# A nanobody against an SCO family protein

A phenylalanine set in a loop is the most distinctive residue of this site on an SCO family protein from Pseudomonadota. Near it lie a helix and a threonine-rich loop. Every structure here is a computer prediction, and every outcome reflects a modelled interface that no experiment has checked.

Target sequence, possibly a single domain: MMAEKAKEGNVHVQIHDEVLRDQDGREVRFKRDILDDRVVVMDFVYTTCTTVCPVLTALMKKLQDRLGERLGKDVFLVSVTVDPVHDTPSKLKAYASRHGAKAGWIWLTGEKHRVDKVLKGLGAYSADYTQHPAMVLVGDAGSGEWKRFYGFPSIDQIEKAVEALLAKRGQ

Starting nanobody: QVQLVESGGGLVQAGGSLRLSCAASGSIDSIPVMGWYRQAPGKQRELVAAIIDEDLILYADSVKGRFTLSRDNAKNTVYLQMNSLKPEDTAVYYCNVMNVEMYWGQGTQVTVSS

Structure prediction before any mutation:
Amino acid sequence: MMAEKAKEGNVHVQIHDEVLRDQDGREVRFKRDILDDRVVVMDFVYTTCTTVCPVLTALMKKLQDRLGERLGKDVFLVSVTVDPVHDTPSKLKAYASRHGAKAGWIWLTGEKHRVDKVLKGLGAYSADYTQHPAMVLVGDAGSGEWKRFYGFPSIDQIEKAVEALLAKRGQ
Amino acid sequence: QVQLVESGGGLVQAGGSLRLSCAASGSIDSIPVMGWYRQAPGKQRELVAAIIDEDLILYADSVKGRFTLSRDNAKNTVYLQMNSLKPEDTAVYYCNVMNVEMYWGQGTQVTVSS
Repeated sequence: MMAEKAKEGNVHVQIHDEVLRDQDGREVRFKRDILDDRVVVMDFVYTTCTTVCPVLTALMKKLQDRLGERLGKDVFLVSVTVDPVHDTPSKLKAYASRHGAKAGWIWLTGEKHRVDKVLKGLGAYSADYTQHPAMVLVGDAGSGEWKRFYGFPSIDQIEKAVEALLAKRGQ
Repeated sequence: QVQLVESGGGLVQAGGSLRLSCAASGSIDSIPVMGWYRQAPGKQRELVAAIIDEDLILYADSVKGRFTLSRDNAKNTVYLQMNSLKPEDTAVYYCNVMNVEMYWGQGTQVTVSS
């Protein structure tokens, strides 16, 4: 049986504007407050992961440093937990602080059914969150343009996707 | 499509040193992450050290200051220098390469006797 060819690059995602909580415990709407009017680089982690999440978060930290003053203006980093039951806002804040996250890097949790709905729309849901594949999404919710990277893309690949989206916004 | 060849494990007394080596070959045009994980009996596989791109090195807290990770980009090889070894470092050590996919070596046993 021939498997369907995996798509690299542009993807269609469904954005569910659920009420989530950020790492400071603030209620935020996923689309309206987090995604609109900016380019986002998004990953999916859980704080008890000892394998891929430390490396993925270090990659995001390096991207944060490369973005410099652009971070928190027209480009944001967003980390969504895949284990919202365990990952309370305070646990996410501690994890983010340990990894050197600065303003402009938002960490999201919330009620499980709301987080699951957001993850399903993004194609990032797994019934067993420990089997969650590493991925990065780069996108602009306003235009509906999203690119998905499975695994660990290089910083150059992520930056190229970000720059392409920013260039389109300036048009 | 990446092959990993590991070497350097063995038996050593506490306080001793070992150097692990892992060479990557195959479809390796751009490898943003190379490193080492370990797994002790009955425990989850955990990160020991990883190099991300050329200049970011991440160490587990338990090995920081004792282990040094280095990379020879011309040879696509990473080395893990393990000094001041403790019985708690006993594990199977796995070389790891990450890009779009994750690739693992076969593992090499490190045993630290007291």

Numbering runs sequentially along each chain, without an antibody scheme. Each variant was compared with the parent, the best design up to that point, and all replacements were in the binder.

At the start, the binder's CDR3 lay against target Phe152, its CDR2 covered the helix from Val55 to Lys62, and its framework hydrogen-bonded to target Thr50 and Thr51.

## CDR1 and the edge of CDR2

Pro32Leu with Leu56Tyr left the ranking about level, and the parent stayed. In CDR1, Leu32 kept the proline's contact with target Ser154 and also reached Phe152. In CDR2, Tyr56 still touched target Ala58 but gave up Lys62, so the gain and loss may have offset each other.

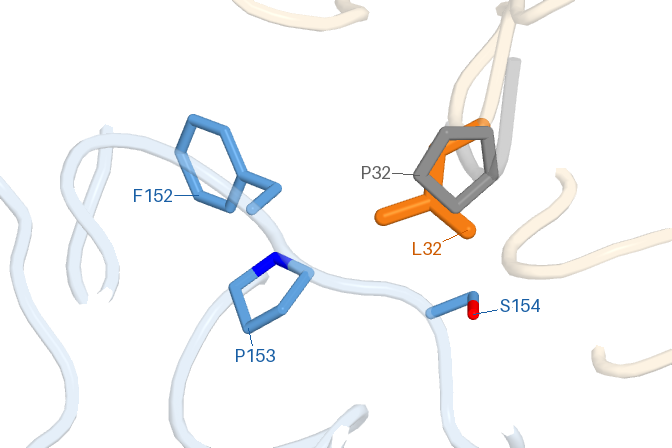
Pro32Leu beside target Phe152, Pro153 and Ser154, with the old side chain gray, the new one orange and target residues blue, as in all close-ups. Each close-up shows one of several predicted models, with close polar atoms joined by dashes; a bond that most other predictions lack is treated as absent in the text.

Asp29Ser with Val33Ala, both in CDR1, ranked better and became the parent. Asp29 had lacked a steady partner, whereas Ser29 brushed the target's N-terminal segment. Ala33 gave up the valine's packing on target Val55 and grazed Lys5. Elsewhere, binder Val100 gained target Tyr150, while binder Asp53 now paired with target Lys5 and hydrogen-bonded to the Ile155 backbone. The smaller side chains may have made room for the N-terminal segment, though neither was tested alone.

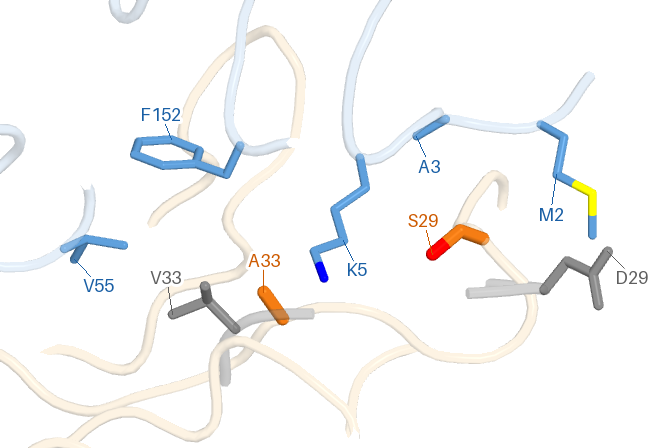
Asp29Ser and Val33Ala with target Met2, Ala3, Lys5, Val55 and Phe152.

## CDR2 and CDR3 around the target's Phe152 loop

Predicted affinity fell sharply with Asp53Leu and Met98Gly, which were dropped. Leu53 still lay against target Ser154, but its hydrocarbon side chain could form neither the Lys5 salt bridge nor the Ile155 hydrogen bond. Gly98, in CDR3, lost the methionine's packing on target Val55 and Phe152.

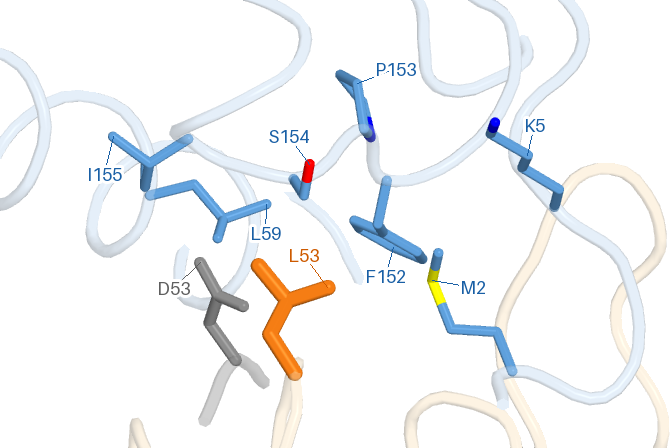
Asp53Leu with target Lys5 and the stretch from Phe152 to Ile155.

Ile28Phe with Asp53Ile ranked worse and was set aside. Phe28, in CDR1, lost a faint contact with target Ala3. Ile53 packed against target Leu59, Ser154 and Ile155, and the binder shifted. Nonpolar packing apparently did not make up for the aspartate's polar bonds.

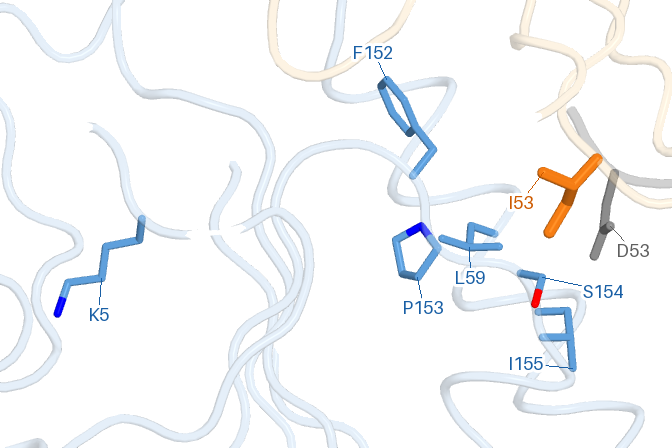
Asp53Ile with target Lys5, Leu59, Ser154 and Ile155.

Ile52Leu with Val100His was computed to be roughly neutral and was not kept. Leu52 reproduced the isoleucine's contacts with target Lys5, Val55 and Leu59. His100 only skimmed the region where valine had bonded to the target Glu4 backbone and packed on Ala6, Lys7 and Tyr150. A regained backbone bond between binder Asn99 and target Phe152 may have compensated.

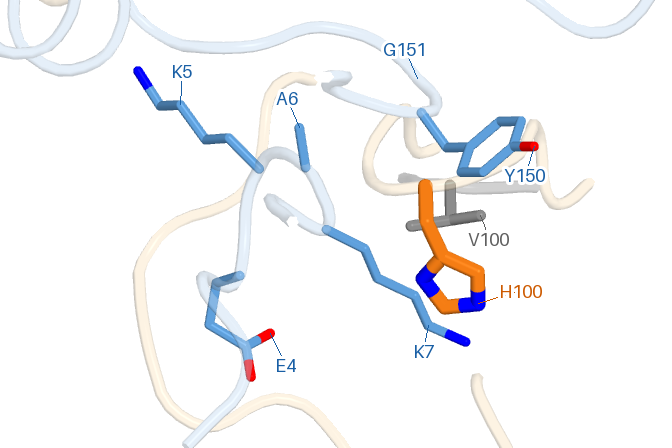
Val100His with target Glu4 through Lys7, Tyr150 and Gly151.

## The target's N-terminus, helix and adjoining loops

Ser27Arg with Asp55Phe lowered predicted affinity, so the parent remained. Ser27 in CDR1 had hydrogen-bonded to the backbone of target Met1 and Ala3, while arginine made only glancing contact with that segment. Phe55 in CDR2 lacked the charge to keep the aspartate's salt bridge with target Lys62. Either loss could have mattered.

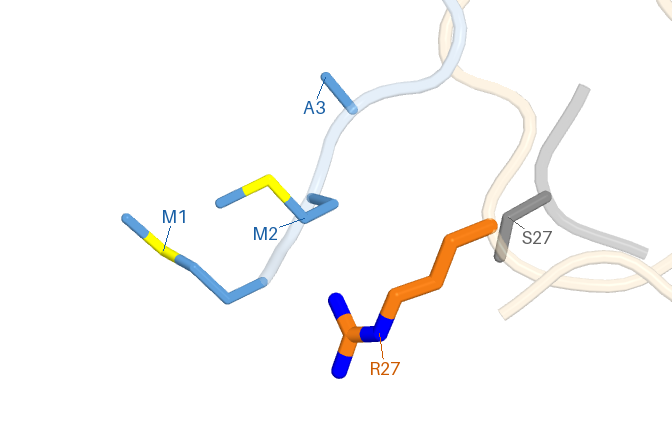
Ser27Arg with target Met1, Met2 and Ala3.

Asp53Asn with Met98Gly ranked about the same as the parent, which was retained. Gly98 again lost its packing and the binder shifted. Asn53 lost the salt bridge to target Lys5 but hydrogen-bonded to the Phe152 backbone. This variant differed from the Asp53Leu one only at position 53, so asparagine clearly outranked leucine there. A short polar side chain seems to have mattered more than charge itself.

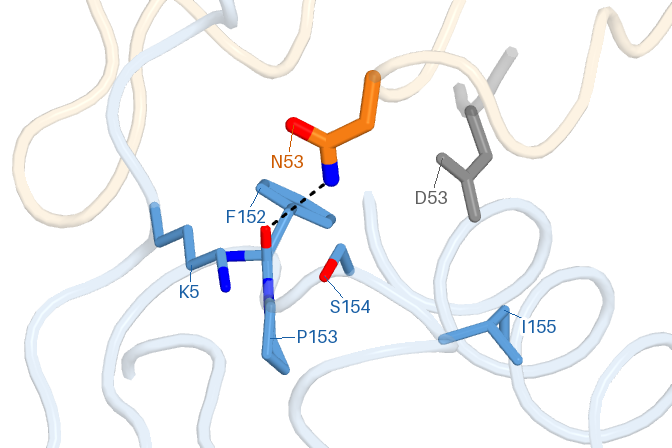
Asp53Asn with target Lys5, Phe152, Ser154 and Ile155.

Asp55Thr with Tyr103Ala was computed to be strongly unfavorable and was discarded. Neutral Thr55 could not form the salt bridge with target Lys62. Tyr103 in CDR3 had only brushed target Ala3, and alanine brushed Met1 instead. Binder framework residue Tyr37 also lost its hydrogen bond to target Thr51, suggesting a disturbance beyond the replaced positions.

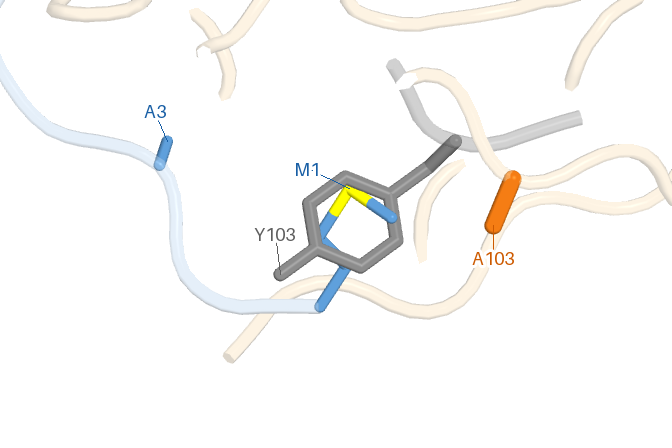
Tyr103Ala with target Met1 and Ala3.

Ile31Glu with Met102Phe barely moved predicted affinity and was not adopted. Neither residue at CDR1 position 31 had a steady target contact. In CDR3, Phe102 covered target Val52 and Phe152 as methionine had, one hydrophobic side chain apparently standing in for another.

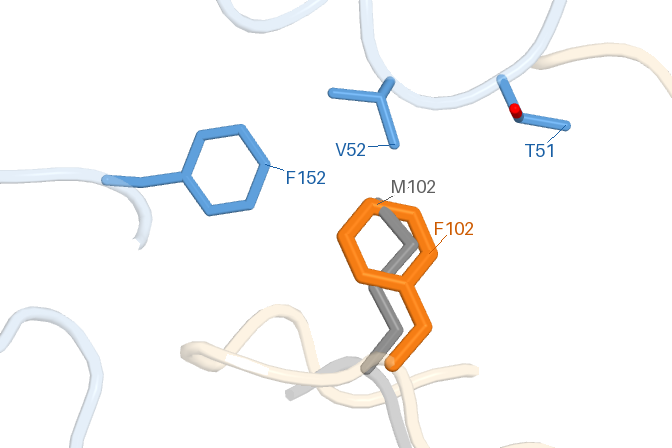
Met102Phe with target Thr51, Val52 and Phe152.

Ser30Thr with Asp53Glu ranked worse, leaving the parent in place. Thr30 in CDR1 added only a light touch on target Glu4. Glu53 kept the hydrogen bond to target Ile155 but lost the Lys5 salt bridge, and binder Val100 left target Tyr150. Despite its matching charge, glutamate may have been too long for this spot.

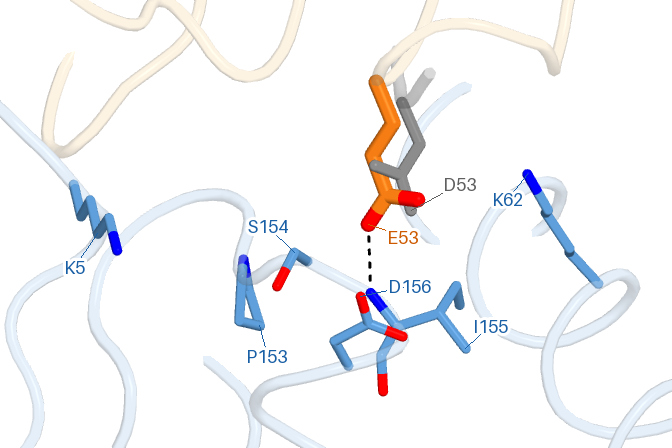
Asp53Glu with target Lys5, Lys62, Ser154 and Ile155.

## CDR2 on the helix, CDR1 and CDR3 at the N-terminus

With Leu56Phe and Leu58Tyr, predicted affinity dropped steeply, and the pair was rejected. The rings touched the same target helix residues as the leucines: Ala58, Leu59 and Lys62 for position 56, and Pro54 and Ala58 for position 58. However, the binder shifted and its Asp53 lost the bond to target Ile155. The combined bulk may have pushed CDR2 out of position.

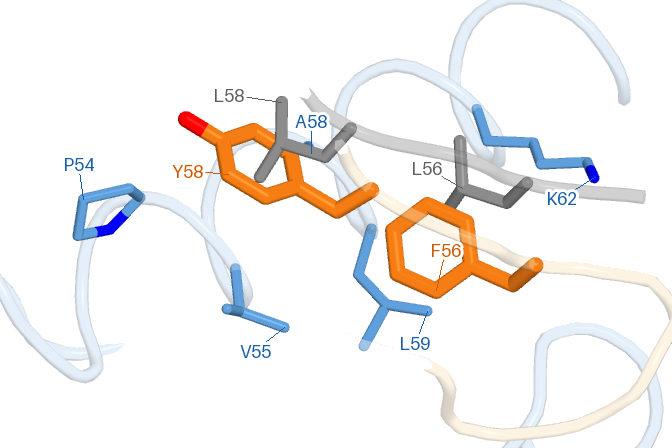
Leu56Phe and Leu58Tyr with target Pro54, Val55, Ala58, Leu59 and Lys62.

Ser27Glu with Leu58Glu raised predicted affinity and was carried forward. Glu27 merely grazed target Ala3, without the serine's hydrogen bonds. Glu58 stayed on target Ala58 but lost Pro54. These thinner contacts do not explain the gain, although added negative charge might suit a site bearing several lysines.

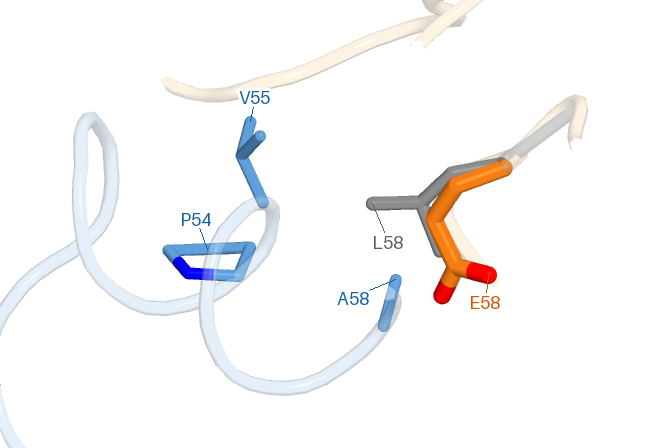
Leu58Glu with target Pro54, Val55 and Ala58.

Ile31Asp with Asn99Gly was computed to be favorable and gave a new parent. Asp31 touched target Lys5 as lightly as isoleucine had. Gly99 in CDR3, like asparagine, lay loosely near target Glu4, Lys5, Gly151 and Phe152. Binder Glu27 gained hydrogen bonds to the target Met1 and Ala3 backbone, while binder Met102 left target Val52 and Phe152. Glycine's small size may have let the N-terminal segment settle, but the two replacements were not separated.

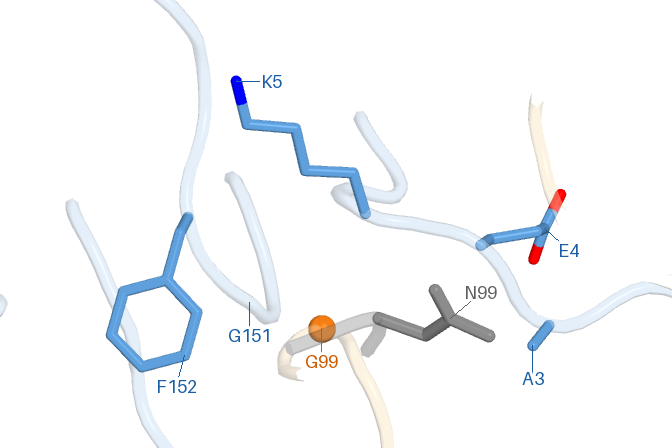
Asn99Gly with target Ala3, Glu4, Lys5, Gly151 and Phe152.

## The acidic residues of CDR2

Asp53Lys with Asp55Ile ranked far worse and was dropped. Lys53 lost the bonds to target Lys5 and Ile155, and its positive charge probably sat poorly near that lysine. Ile55 lost the backbone hydrogen bond that aspartate now made with target Lys62, and only brushed Arg66. The binder shifted, and its Glu27 let go of the target's N-terminus.

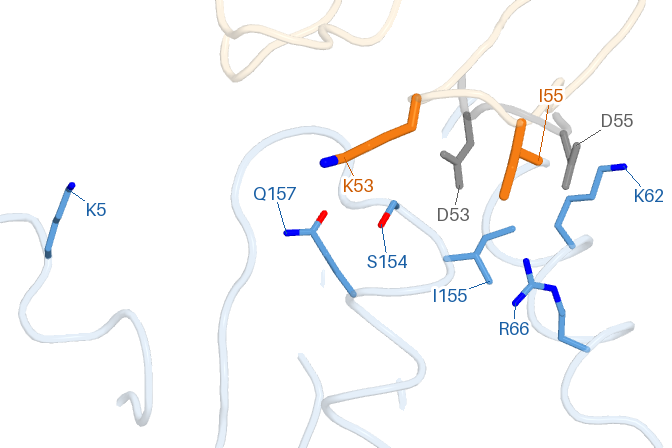
Asp53Lys and Asp55Ile with target Lys5, Lys62, Arg66, Ser154 and Ile155.

Asp53Gly with Val100Thr caused a large fall in predicted affinity, and the parent was kept. Gly53 held none of the aspartate's contacts. Thr100, valine-shaped but more polar, lost the backbone bond to target Glu4 and only grazed Lys7, Tyr150 and Gly151. Since histidine had been tolerated at position 100 in an earlier parent, the glycine is the likelier cause.

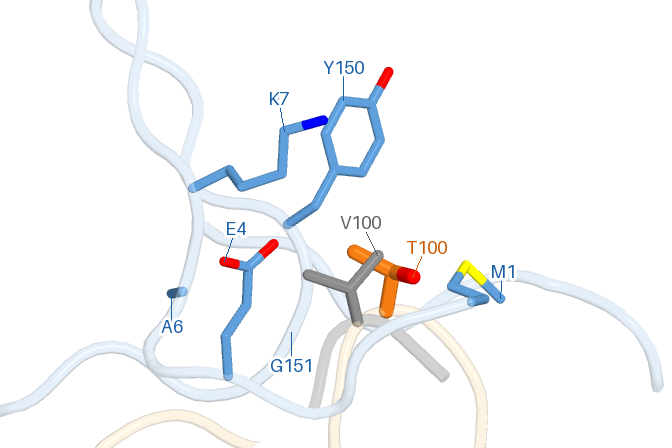
Val100Thr with target Glu4, Ala6, Lys7, Tyr150 and Gly151.

## The resulting interface

The best design carried Ser27Glu, Asp29Ser, Ile31Asp, Val33Ala, Leu58Glu and Asn99Gly. It ranked far better than the start, and its interface was predicted with confidence.

Final sequence: QVQLVESGGGLVQAGGSLRLSCAASGEISSDPAMGWYRQAPGKQRELVAAIIDEDLIEYADSVKGRFTLSRDNAKNTVYLQMNSLKPEDTAVYYCNVMGVEMYWGQGTQVTVSS

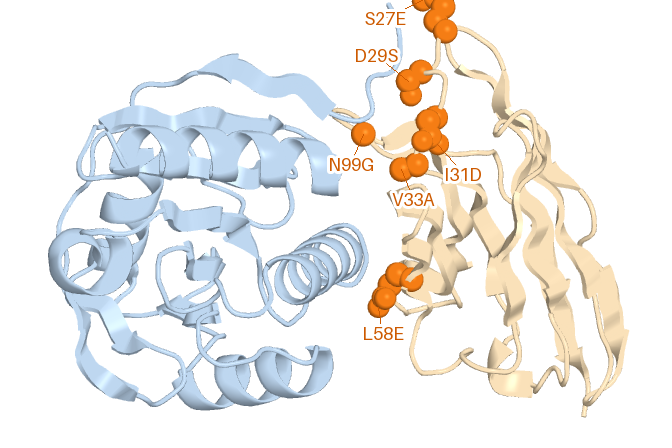
The final complex, with the target pale blue, the binder pale orange and side chains that differ from the start shown as orange spheres.

## What the target wants from a binder

The predictions favor a short polar side chain at binder position 53, between target Lys5 and the Phe152 to Ile155 stretch. Aspartate was retained and asparagine was tolerated. They also favor Asp55 near target Lys62, aliphatic residues at binder positions 52 and 56 on the helix, and framework Tyr37, Arg45 and Leu47 against target Thr50 and Thr51. Binder Met98 covered target Val55 and Phe152, although one variant managed without it.

Along the target's N-terminal segment, the favored design used backbone hydrogen bonds from binder Glu27, Ser29, Ile52 and Val100. Small residues at 29, 33 and 99 and acidic ones at 27, 31 and 58 all came with gains, though always as paired replacements.

The predictions argue against hydrophobic, longer or positive side chains, or glycine, at binder position 53. They also disfavor giving up Asp55 and placing aromatic rings at both 56 and 58.